User: The site on this RidA family protein from Sphingomonadaceae combines the end of a helix, strands and loops, with charged side chains close to nonpolar ones. How can a nanobody cover the greasy patches while satisfying the polar groups?

The target is: MASKPPLSPVRFAGSTAYISGQLPRGGDGKIITGDMRDQTRQALANLEAILKSEGLELADVVKVTAWITDADAMAEFNSVYREYFAEPYPTRSTIVSALVVPDALVEVEAVAYRNSK

The starting nanobody is: QVQLVESGGGLVQAGGSLRLSCAASGFDYDHISNHWYRQAPGKEREWVAAIGLVSNYKHYADSVKGRFTISRDNAKNTVYLQMNSLKPEDTAVYYCNVLHFNVFLTVQEYWGQGTQVTVSA

Expert: It has to match each patch in shape and chemistry, since burying a polar group without a partner costs energy. All structures and binding changes here are computed, and none has been confirmed by measurement. Numbering runs sequentially along each chain, not by an antibody scheme.

User: The first step pairs the binder replacements S33N and S55H. S33, in CDR1, rests on target S53 and hydrogen-bonds to its backbone. S55, in CDR2, touches target F12 and hydrogen-bonds to E54 and R114. Should this variant keep, gain or lose binding?

Expert: It is likely to lose binding. No reliable bound arrangement emerges, so the new contacts are unknown. Both serines sit close against the target, and either larger side chain could crowd it.

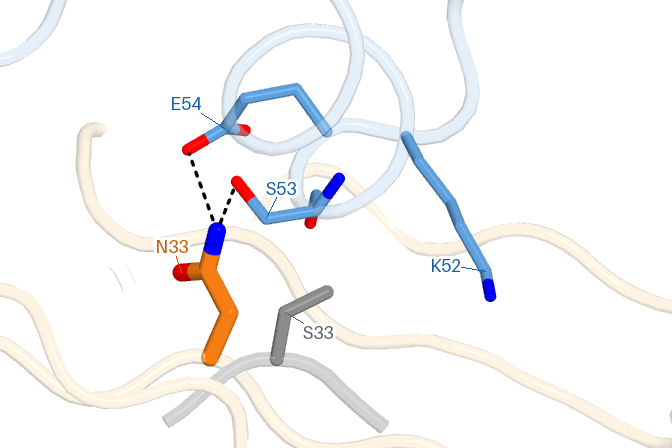
Binder S33N beside target K52, S53 and E54, with the old side chain gray, the new one orange and target residues blue. Throughout, dashed lines are the polar contacts of just the one model drawn; a bond that most other predictions lack is treated as absent in the text.

User: Is binding lost if those same serines become S33H and S55D?

Expert: Yes, predicted binding declines, again without a dependable model of the complex. Histidine adds bulk, and aspartate could bring a negative charge near target E54. Either might be responsible.

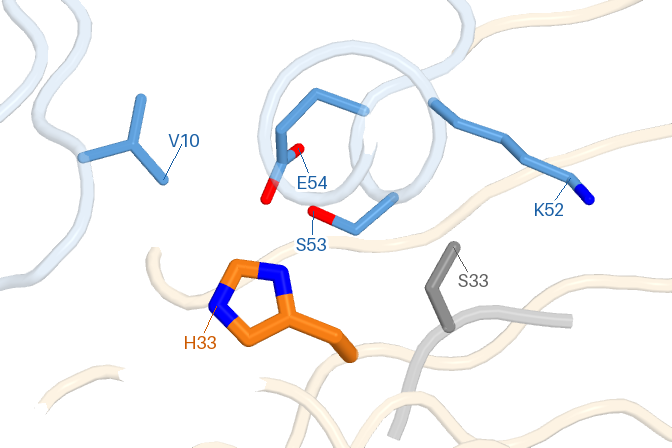
Binder S33H with target V10, K52, S53 and E54.

User: Binder Y29, in CDR1, has no lasting target contact, while F104, in CDR3, lies against target D28 and G29. Could Y29R with F104M cost the binder some grip?

Expert: Yes, the modelled grip loosens, and the binder's placement is uncertain. A flat ring suits the exposed backbone around a glycine, and flexible methionine may cover it less well, though the arginine could also be at fault.

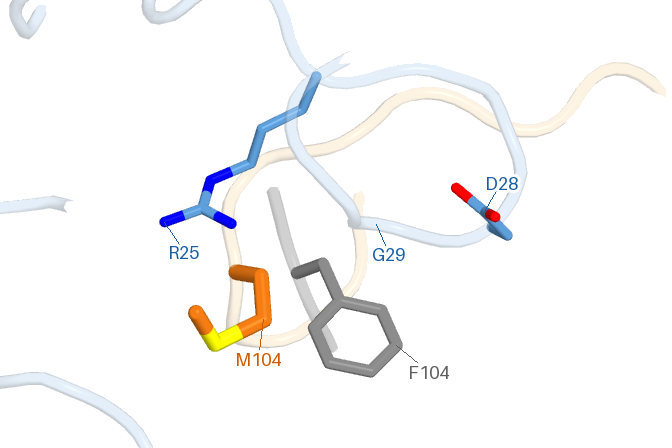
Binder F104M with target R25, D28 and G29.

User: Binder L53, in CDR2, hydrogen-bonds through its backbone to target S53 and E54. N102, in CDR3, just grazes target G27. Would L53R with N102Y bind less well than the best design so far?

Expert: Yes, less well by prediction, with no trustworthy bound structure. Arginine could in principle keep those backbone bonds, so the old contacts don't explain the loss.

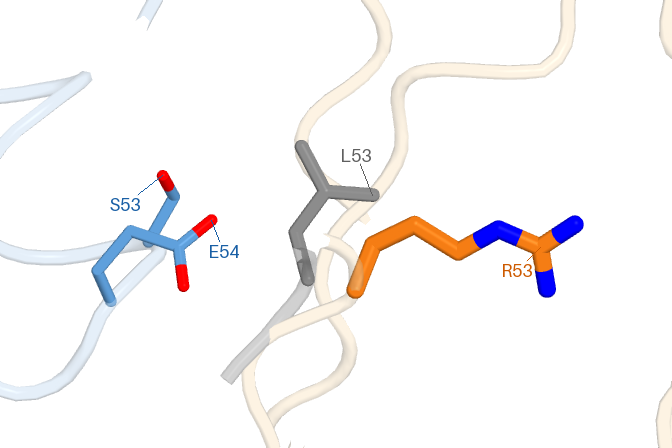
Binder L53R with target S53 and E54.

User: Binder L99, in CDR3, nestles against target K52 and S53. What is expected of L99E?

Expert: It is likely to lose binding, and the complex can't be modelled with confidence. Glutamate near lysine sounds attractive, but much of a lysine is hydrocarbon. Leucine probably covers that stalk, where a carboxylate would shed water without necessarily reaching the charged tip.

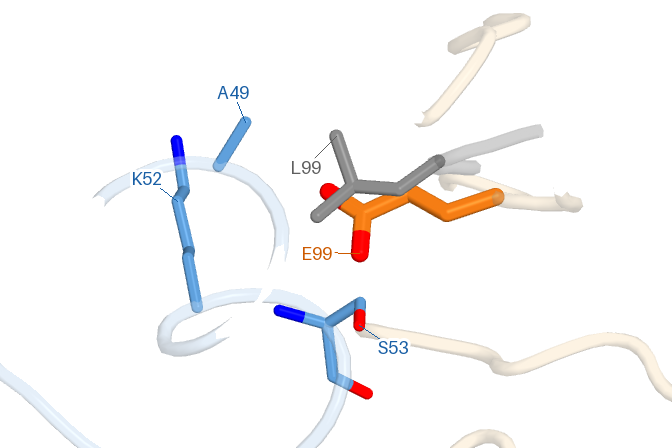
Binder L99E with target A49, K52 and S53.

User: Binder H35 leans on target K52 and hydrogen-bonds to its backbone. Is binding lost with H35W?

Expert: No, it is predicted to be preserved. Tryptophan still lies against K52, and its broader surface may offset the missing hydrogen bond. With no clear gain, histidine stays.

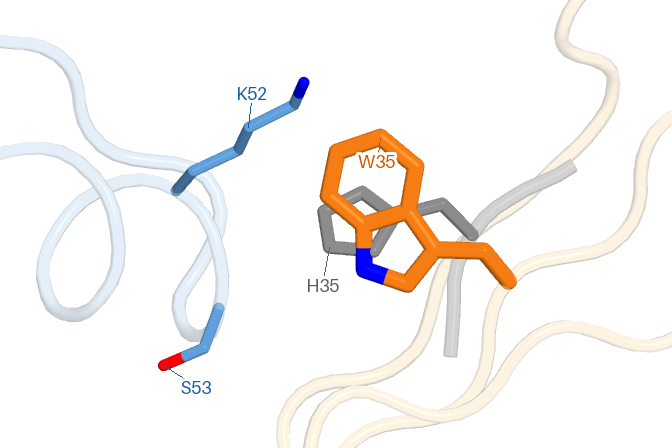
Binder H35W with target K52 and S53.

User: Binder E109, in CDR3, forms a salt bridge with target K52. Could E109D weaken the hold?

Expert: No, the computed hold stays about as before. The shorter aspartate makes no consistent target contact, which suggests that the bridge adds little, perhaps because water competes for both charges. Glutamate is retained.

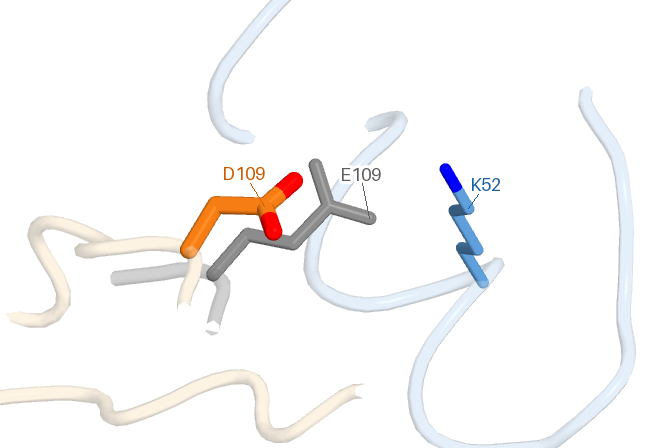
Binder E109D with target K52.

User: The next step combines Y29W with G52V. Binder Y29 has no regular partner, and G52, in CDR2, only brushes target S53 and E54. Would this bind less well?

Expert: Yes, weaker binding is expected, and no convincing complex forms in the model. A branched valine might push CDR2 away from the helix, but its effect can't be separated from the tryptophan's.

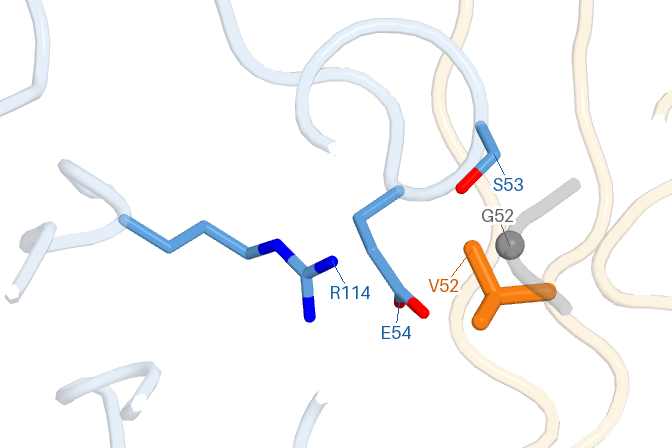
Binder G52V with target S53, E54 and R114.

User: What about L53D with L99D? Binder L53 makes backbone hydrogen bonds to target S53 and E54, and L99 covers target K52 and S53.

Expert: The pair is likely to lose binding, with the docking left unresolved. That fits the earlier hint that position 99 dislikes an acid, although aspartate at 53 might also repel target E54.

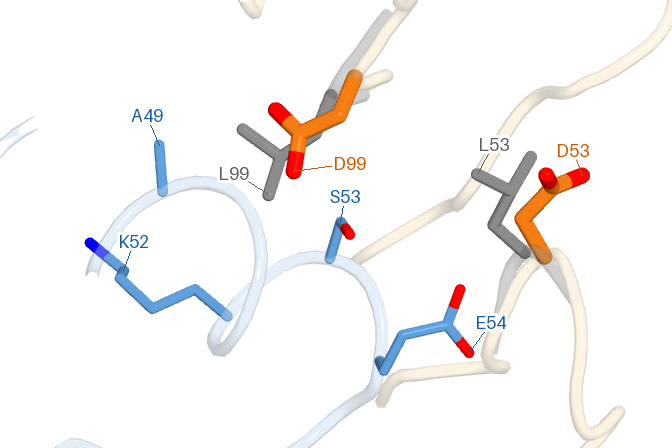
Binder L53D and L99D with target A49, K52, S53 and E54.

User: Is binding lost with S33H alone, replacing the serine that touches and hydrogen-bonds to target S53?

Expert: Yes, computed binding declines, and the bound geometry is again unclear. This replacement is therefore unfavorable by itself, probably because there is too little room against the helix.

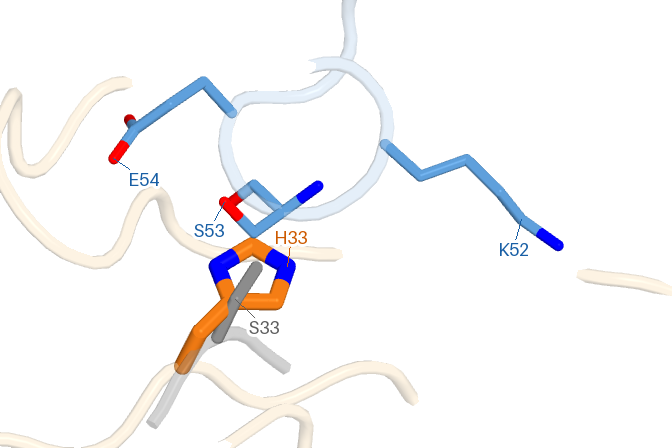
Binder S33H with target K52, S53 and E54.

User: Binder T106, in CDR3, sits against target R25. Could T106V cost some grip?

Expert: No, the predicted grip tightens. Valine keeps the R25 contact, and binder N102 gains a hydrogen bond to the backbone of target G27. Swapping a hydroxyl for a methyl preserves the branched shape and may better suit the arginine's hydrocarbon portion. T106V is carried forward in the best design so far.

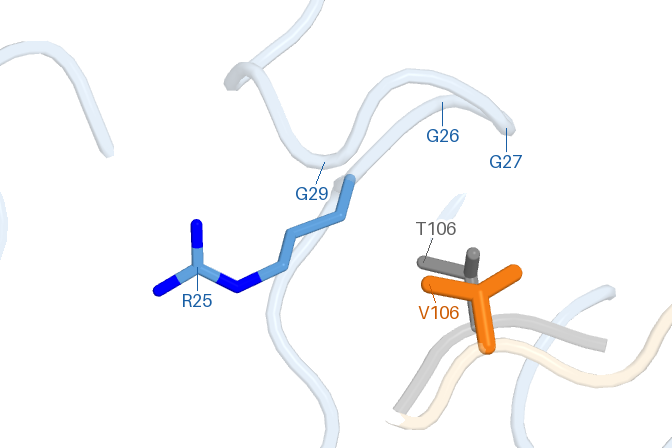
Binder T106V with target R25, G26, G27 and G29.

User: Binder L105, also in CDR3, covers target P5, L7 and P9. Would L105A bind less well than the best design so far?

Expert: Yes, far less well in the prediction. Alanine only skims target P5 and Q22. The prolines and leucine form a nonpolar patch, and a methyl group is probably too small to cover it.

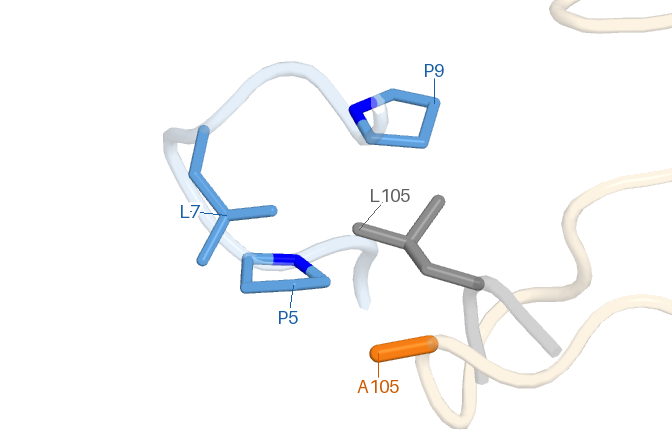
Binder L105A with target P5, L7 and P9.

User: Binder L53 now rests on target S53 and shares a backbone hydrogen bond with it, while Y57, in CDR2, lies along target R114. Should L53R with Y57H keep, gain or lose binding?

Expert: It is likely to lose binding. R53 keeps the backbone bond and makes another to target E54, but no longer packs against S53. H57 touches and hydrogen-bonds to R114. Elsewhere, binder L105 reaches target K4, and binder V54 leaves target V10. The extra hydrogen bonds may not repay the lost packing, though neither replacement can be singled out.

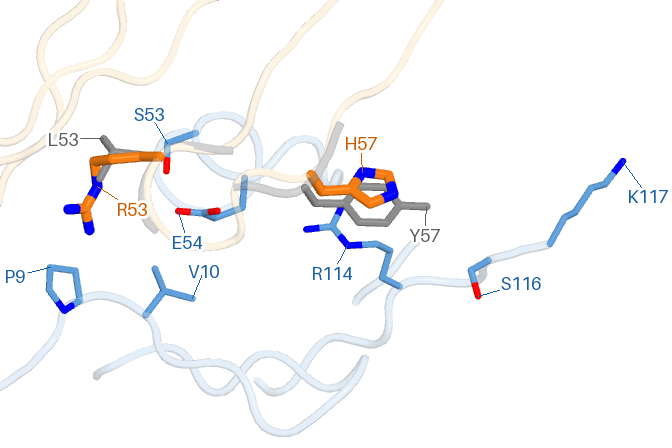
Binder L53R and Y57H with target V10, S53, E54 and R114.

User: In the best design so far, binder Y29 touches target K4, and L105 covers target P5, L7 and P9. Is binding lost with Y29L and L105Y?

Expert: No, a gain is predicted. L29 has no persistent contact, while Y105 spans target K4, P5, L7 and P9 and hydrogen-bonds to the L7 backbone. Binder H59 also meets target G55. Aromatic rings stack well on prolines, so tyrosine is a plausible contributor, but it is not tested alone. Both replacements are carried forward.

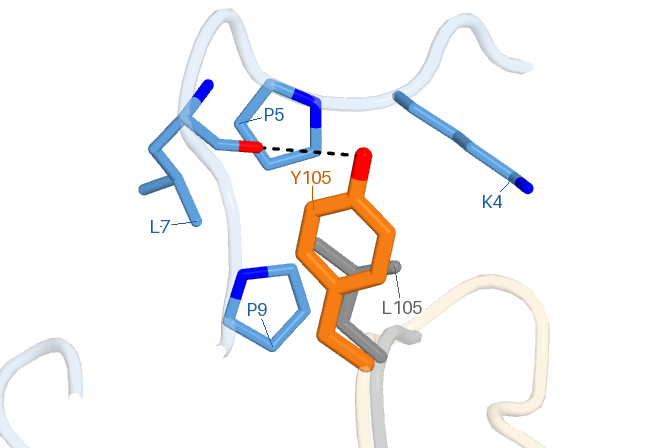
Binder L105Y with target K4, P5, L7 and P9.

User: Could S33G loosen the grip, given that binder S33 contacts target S53 and hydrogen-bonds to its backbone?

Expert: No, the modelled grip tightens. Glycine hardly touches S53, and binder H59 loses its contact with target G55, so the contacts don't explain the gain. Since every variant with a larger residue here fares worse, relief of crowding is a reasonable inference. S33G joins the best design so far.

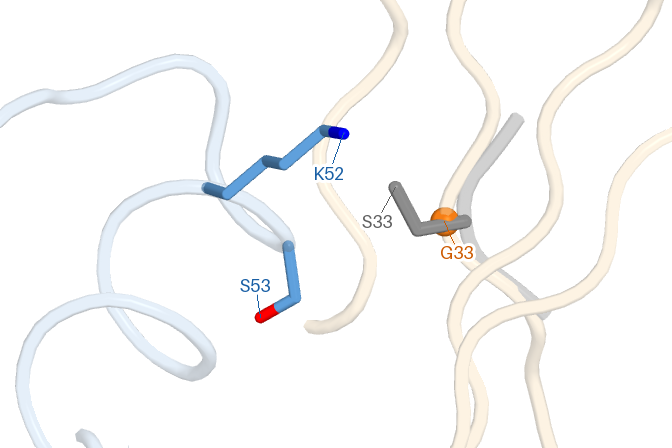
Binder S33G with target K52 and S53.

User: Binder F104 lies over target D28 and G29. Would F104R bind less well?

Expert: Yes, it is expected to. Arginine forms no salt bridge with D28 and instead settles against target G29 and R25. Its positive charge ends up near that of R25, which probably adds repulsion to the loss of the ring. Phenylalanine stays.

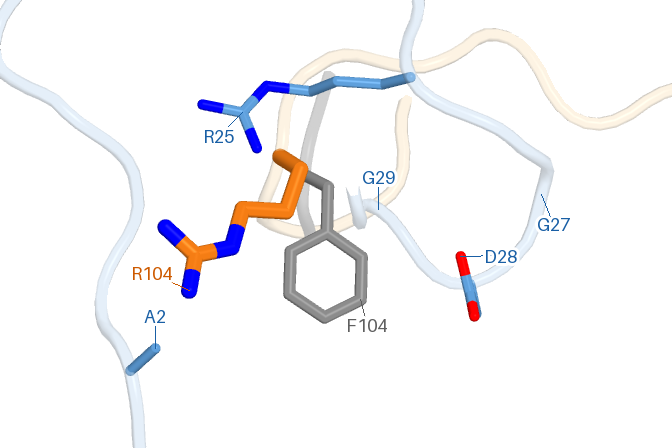
Binder F104R with target R25, D28 and G29.

User: Which design is best overall?

Expert: The one carrying Y29L, S33G, L105Y and T106V. It is predicted to bind far better than the start, with moderate confidence in the modelled interface.

Its sequence is: QVQLVESGGGLVQAGGSLRLSCAASGFDLDHIGNHWYRQAPGKEREWVAAIGLVSNYKHYADSVKGRFTISRDNAKNTVYLQMNSLKPEDTAVYYCNVLHFNVFYVVQEYWGQGTQVTVSA

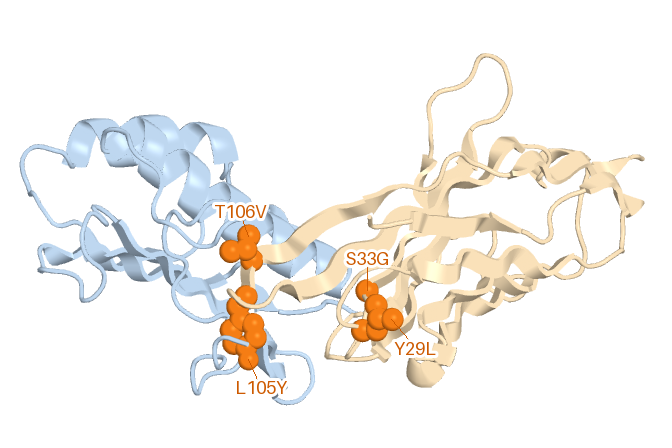
The whole final complex, with the target pale blue, the binder pale orange and side chains that differ from the start as orange spheres.

User: What does this target want from a binder?

Expert: The predictions favor nonpolar coverage from CDR3. Binder position 105 needs a large side chain over target P5, L7 and P9. Tyrosine features in the best design, although its hydrogen bond to L7 is absent from the final model. They also favor valine at 106 against target R25, phenylalanine at 104 over target D28 and G29, and leucine at 99 against target K52 and S53. Binder F101 and V107 add packing around target I50, but are not varied.

At the end of the helix, a close fit seems preferred, with glycine at binder position 33. Binder L53, V54 and S55 supply hydrogen bonds around target S53 and E54, and Y57 lies on target R114, though CDR2 is only ever altered in paired replacements. There is more freedom at binder positions 35 and 109, where tryptophan and aspartate respectively leave predicted binding about the same.

The predictions argue against bulk at 33, an acid at 99, arginine at 104 and a small side chain at 105. A nearby opposite charge on the target is not enough reason to give up a well-packed nonpolar residue.